Client: An arginine projects from a strand at this site, its long hydrocarbon stem ending in a positive charge. It belongs to the bacterial RQC P-site tRNA stabilizing factor.

The target sequence is MRLDKYLKISRLIKRRTVANEACDAGRVLVNEQQVRASYQVKPGDIIEINMGTRAVRVEVLSVQENVGKNDAPLLYRLLR

The starting 79-residue minibinder is SLEEVREAFRELYRLLREGKASEEELVRARDRYFEAAKRSLGPEKYDEAYLNIFIILLNLGDPDFDVDEEMREVEKLEQ

Consultant: That is target Arg54, near the hydrophobic Met51 and Val56. Every structure and outcome here is predicted, and none is measured.

Client: The first round is binder Asn59Glu + Gly61Asp. Asn59 hydrogen-bonds to the backbone of target Leu12 and Lys14, while Gly61 has no steady contact. What happens?

Consultant: The pair comes out far behind in the prediction, with no reliable pose. Glutamate lacks asparagine's side-chain hydrogen-bond donor, which may matter, although losing glycine could also strain the loop.

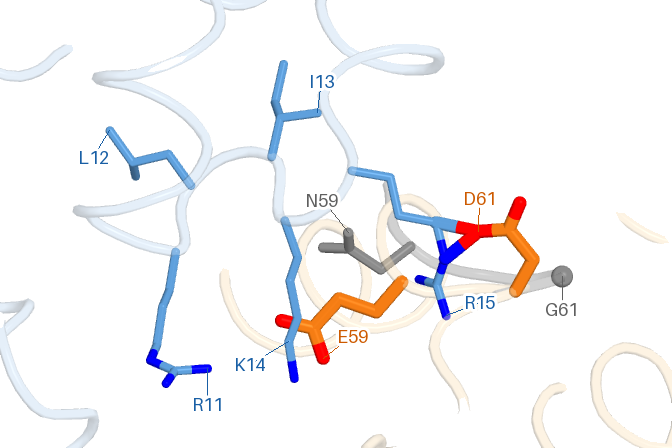
Asn59Glu + Gly61Asp near target Leu12 and Lys14, with old side chains gray, new ones orange and target residues blue. In every panel, a dashed line is a polar contact in that particular model; some don't hold up in repeat predictions, and the text doesn't count them.

Client: What about Glu7Arg + Tyr50Leu? Glu7 has no regular partner; Tyr50 lies against target Arg54, Ala55 and Val56 and bonds to Ala55's backbone.

Consultant: That is expected to hurt. The placement becomes uncertain, so neither mutation can be singled out.

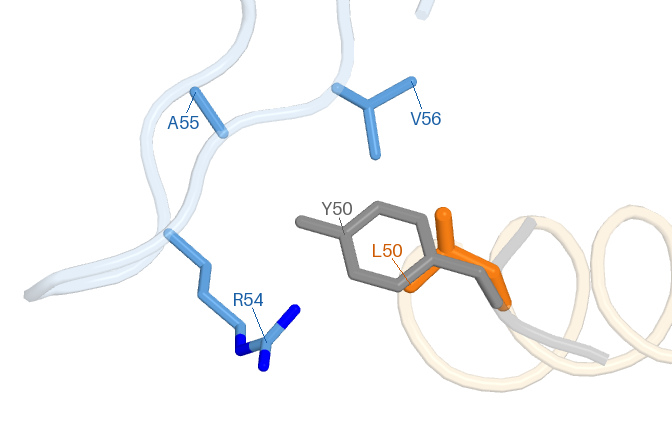
Tyr50Leu beside target Arg54, Ala55 and Val56.

Client: And Phe54Val + Glu69Ser? Binder Phe54 covers target Ile49, Met51 and Arg54 through Val56; Glu69 grazes target Lys69.

Consultant: Predicted binding diminishes sharply, and no dependable pose emerges. In these surroundings, valine may leave too much space unfilled.

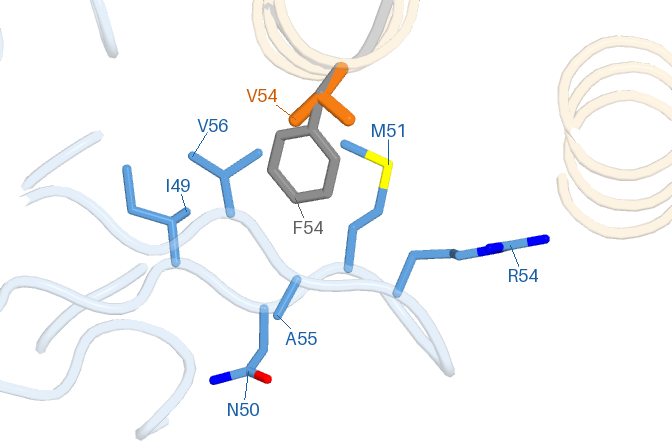
Phe54Val laid onto the earlier pose, near target Ile49, Met51 and Val56.

Client: Phe54Leu + Asp62Thr changes the same ring, along with a loop residue resting on target Arg15.

Consultant: It is computed to be strongly unfavorable, again without a trustworthy placement. Leucine stays hydrophobic but may not replace the flat ring's packing here.

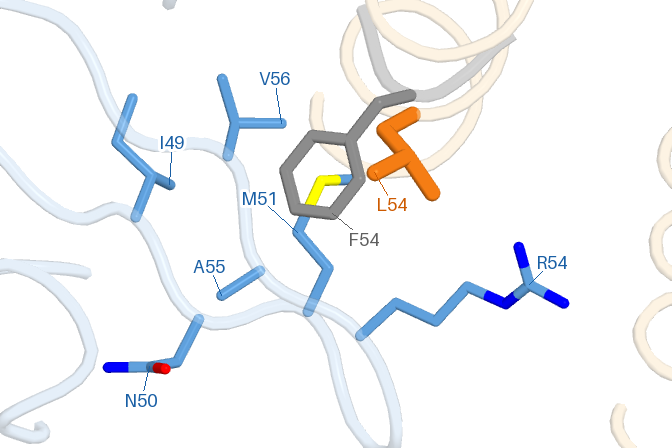
Phe54Leu near target Ile49, Met51 and Val56.

Client: In Asp31Arg + Phe34Trp, both old residues meet target Arg54, the aspartate by a salt bridge and the ring by packing.

Consultant: This comes out behind in the prediction, its pose unresolved. Arginine facing arginine could repel, and tryptophan could crowd the spot.

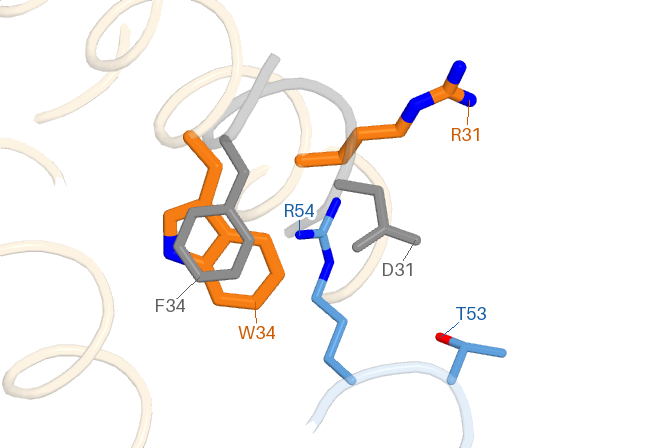
Asp31Arg + Phe34Trp beside target Thr53 and Arg54.

Client: How does Asp31Tyr + Phe34Gln fare at those two contacts with target Arg54?

Consultant: It is expected to hurt badly. There is no firm pose to read, but removing both the acid and the hydrophobic ring may leave that arginine poorly matched.

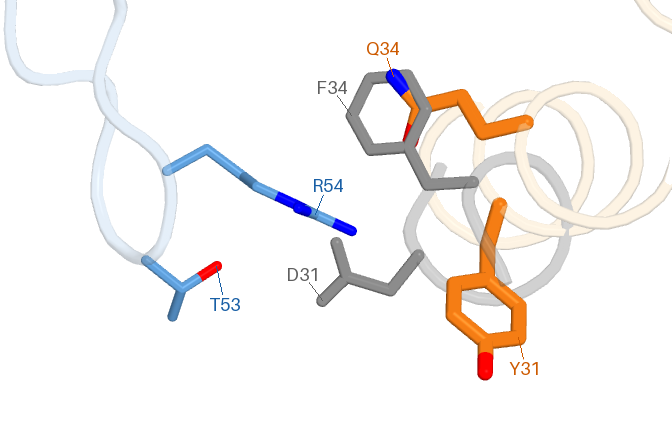
Asp31Tyr + Phe34Gln beside target Thr53 and Arg54.

Client: Phe34Tyr + Phe54Leu alters one ring on target Arg54 and the other on the patch around target Met51.

Consultant: The prediction puts it far behind, with no settled placement. Both rounds containing Leu54 fare poorly, which casts suspicion on it without isolating it.

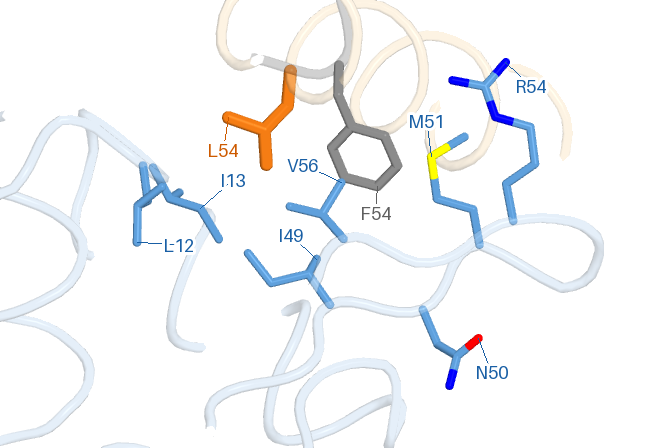
Phe54Leu near target Ile49, Met51 and Arg54.

Client: What of Arg30Phe + Phe34Ala? Both old residues lean on target Arg54. Arg30 also bonds to target Met51's backbone, while holding its positive charge close to Arg54's.

Consultant: This is predicted to boost binding greatly and becomes the baseline. Phe30 lies against target Arg54, Ala34 only brushes it, and binder Val27 and Leu51 gain target Met51 and Val56, respectively. Removing the like charge and relocating the ring probably suit the arginine, though the two share the credit.

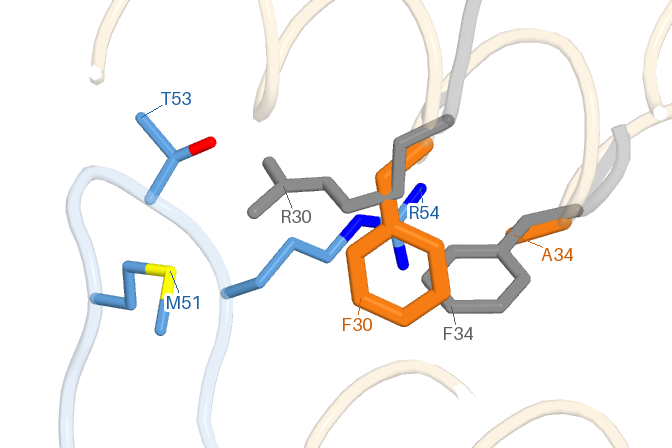
Arg30Phe + Phe34Ala near target Met51, Thr53 and Arg54.

Client: On that baseline, Ile53Met + Phe65Gln replaces a residue with no steady contact and a loop ring lying on target Lys14.

Consultant: It comes out ahead in the prediction and is carried forward. Met53 still has no partner, Gln65 hardly reaches the lysine, and binder Leu58 loses target Met51. The contacts don't explain the gain.

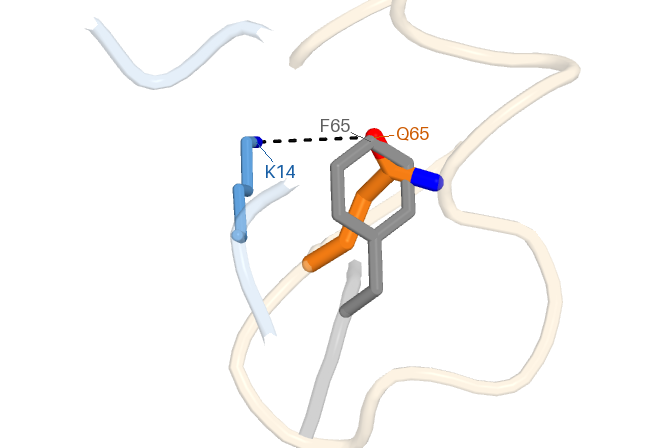
Phe65Gln beside target Lys14.

Client: And Lys38Glu + Leu51Phe? Lys38 has no lasting contact, while binder Leu51 sits on target Val56, Tyr76 and Leu78.

Consultant: The prediction is essentially unchanged, so the baseline stays. Phe51 also reaches target Leu12, but binder Asp47 loses target Leu78. This hydrophobic patch seems to accept a ring without rewarding it.

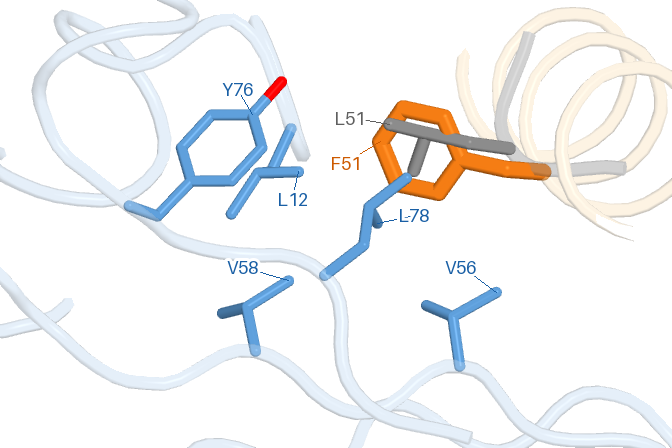
Leu51Phe among target Leu12, Val56, Tyr76 and Leu78.

Client: With Ala34Leu + Asp47Glu, the old alanine skims target Arg54 and the aspartate rests on target Leu78.

Consultant: That is computed to be highly unfavorable. Leu34 presses on the arginine, while Glu47 only grazes target Leu78 and Arg80. Added bulk may crowd Arg54, or the longer acid may fit poorly.

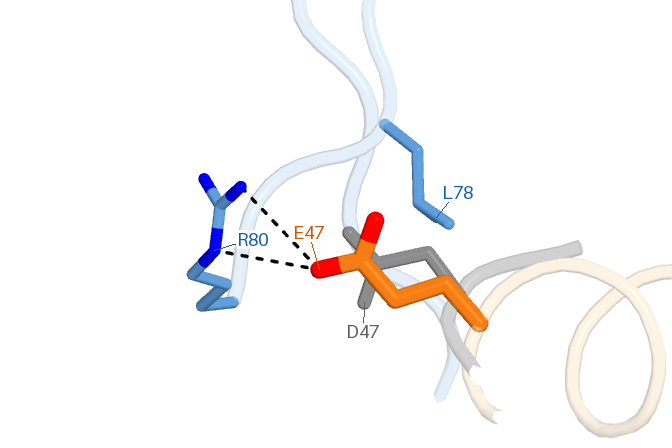
Asp47Glu near target Leu78 and Arg80.

Client: Pro43Arg + Leu51Phe pairs a position lacking steady contacts with the leucine on target Val56, Tyr76 and Leu78.

Consultant: It comes out level in the prediction and isn't kept. Phe51 again adds target Leu12, while Arg43 approaches the like-charged target Arg80. Both appear tolerable, unless their effects cancel.

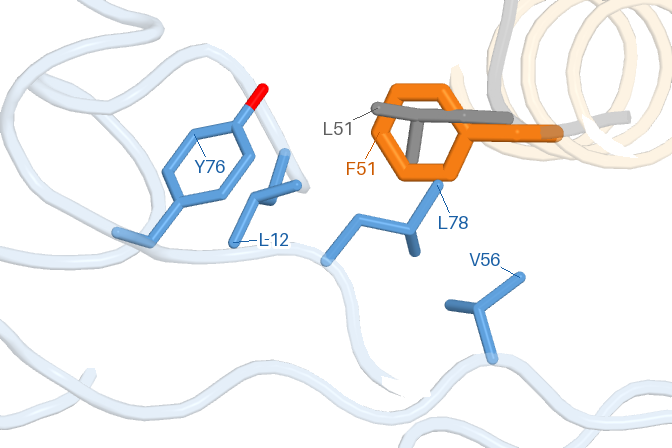
Leu51Phe among target Leu12, Val56, Tyr76 and Leu78.

Client: What about Asp47Ala + Leu57Gln, where the old residues touch target Leu78 and Met51, respectively?

Consultant: Binding is predicted to diminish greatly. Ala47 scarcely reaches Leu78, and binder Tyr50 loses its backbone bond. Gln57 keeps Met51 and bonds to target Arg54, but a polar amide may be a poor neighbor for methionine.

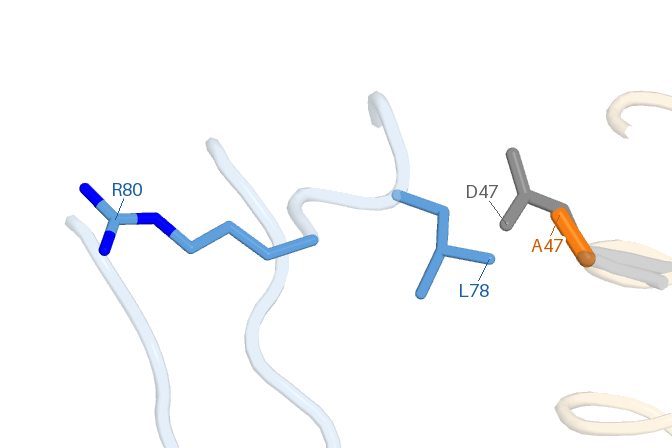
Asp47Ala near target Leu78 and Arg80.

Client: Leu51Phe + Leu57Tyr changes the leucine on target Val56, Tyr76 and Leu78, plus the one on target Met51.

Consultant: Expect it to hurt severely. Phe51 adds target Leu12 as before, and Tyr57 still meets Met51. Since Phe51 appears in two neutral rounds, tyrosine is the likelier cause, perhaps through its bulk or hydroxyl.

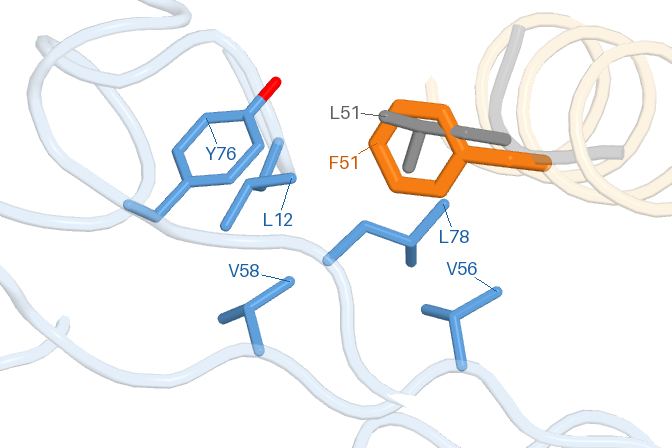
Leu51Phe near target Leu12, Val56 and Leu78.

Client: And Tyr50Leu + Phe54Val? Both rings cover target Arg54 through Val56. Tyr50 bonds to target Ala55's backbone, and Phe54 extends over target Ile49 through Met51.

Consultant: The pair is computed to be favorable and becomes the baseline. Leu50 touches target Arg54 and Val56, and Val54 touches target Met51 and Val56. Binder Phe30 gains Met51, while Asp31 trades its salt bridge for contact with target Gly52 and a bond to Thr53's backbone. Each mutation fares poorly in the starting design with a different partner. Shrinking both, with Phe30 present, may let the helices settle differently.

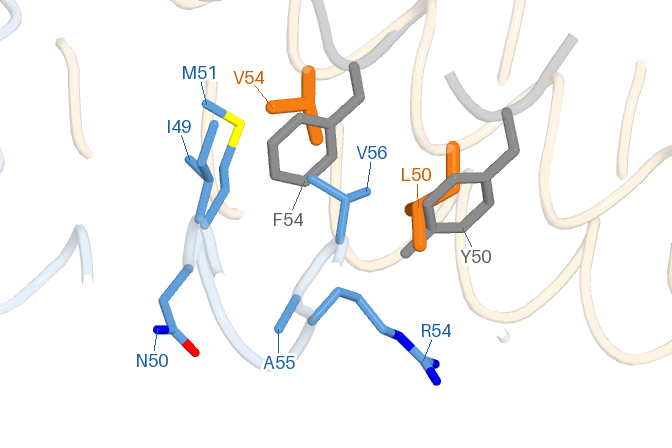
Tyr50Leu + Phe54Val near target Met51, Arg54 and Val56.

Client: In Glu35Asp + Ile55Leu, the glutamate is at the fringe of target Arg54 and the isoleucine lies on target Leu12.

Consultant: This falls behind in the prediction, even though Asp35 forms a salt bridge with Arg54 and Leu55 keeps Leu12. Isoleucine's shape may fit better, or aspartate may weaken the helix.

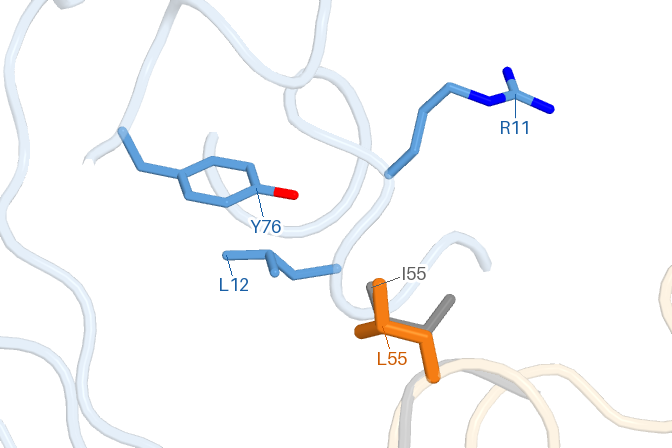
Ile55Leu near target Arg11, Leu12 and Tyr76.

Client: How about Asp31Glu + Ala34Gly? Asp31 touches target Gly52 and hydrogen-bonds to Thr53, and Ala34 now rests against target Arg54.

Consultant: It is expected to make little difference, so the baseline holds. Glu31 keeps those contacts and adds a salt bridge to Arg54, while Gly34 nearly loses touch. Glycine's flexibility may offset the added attraction.

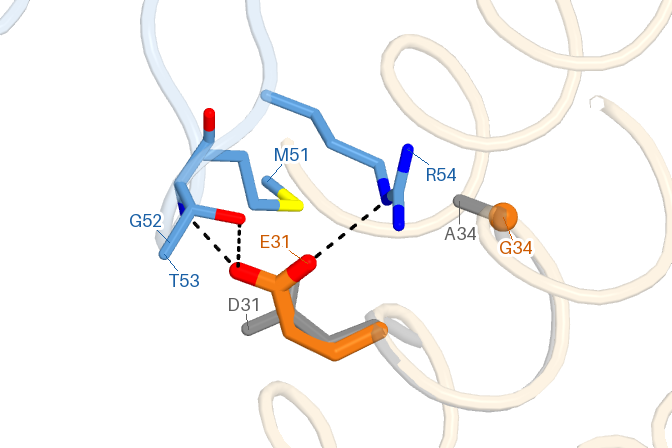
Asp31Glu + Ala34Gly near target Gly52, Thr53 and Arg54.

Client: And Tyr46Phe + Asn59Gln? Tyr46 brushes target Arg54; Asn59 bonds to the backbone of target Leu12 and Lys14.

Consultant: The computed effect is strongly unfavorable. Phe46 has no steady contact. Gln59 keeps both bonds and adds target Ile13, but binder Asp62 shifts from target Lys14 to Arg15. The longer amide may displace the loop, though the missing hydroxyl could also count.

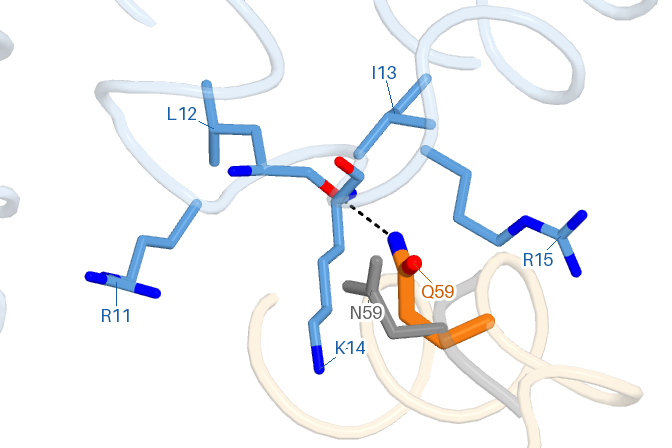
Asn59Gln near target Leu12, Ile13 and Lys14.

Client: Which design is best overall?

Consultant: The one carrying Arg30Phe + Phe34Ala + Ile53Met + Phe65Gln + Tyr50Leu + Phe54Val. It comes out far ahead of the start, with a confidently predicted interface.

Its sequence is SLEEVREAFRELYRLLREGKASEEELVRAFDRYAEAAKRSLGPEKYDEALLNMVIILLNLGDPDQDVDEEMREVEKLEQ

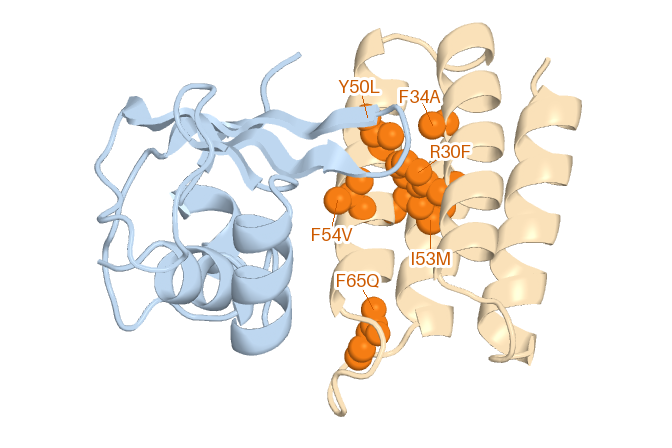
The whole final complex, with the target pale blue, the binder pale orange and side chains that differ from the start as orange spheres.

Client: So what does this target want from a binder?

Consultant: The predictions favor a ring at binder position 30, against target Met51 and Arg54, with a small residue at 34 and an acid at 31 bonding to target Thr53. They favor compact hydrophobic side chains on the strands: Leu50 and Val54 together, Leu51 on target Val56 and Leu78, and Leu57 and Leu58 on target Met51. Along the target's loop, they favor Ile55 on Leu12, Asn59 bonding to the backbone, and Asp62 pairing with Lys14.

They lean against positive charge at 30 or 31, bulk at 34, glutamine or tyrosine at 57, and replacing Asp47 or Asn59, though all of this rests on paired mutations. Extra salt bridges to target Arg54 bring no predicted gain in the pairs tried.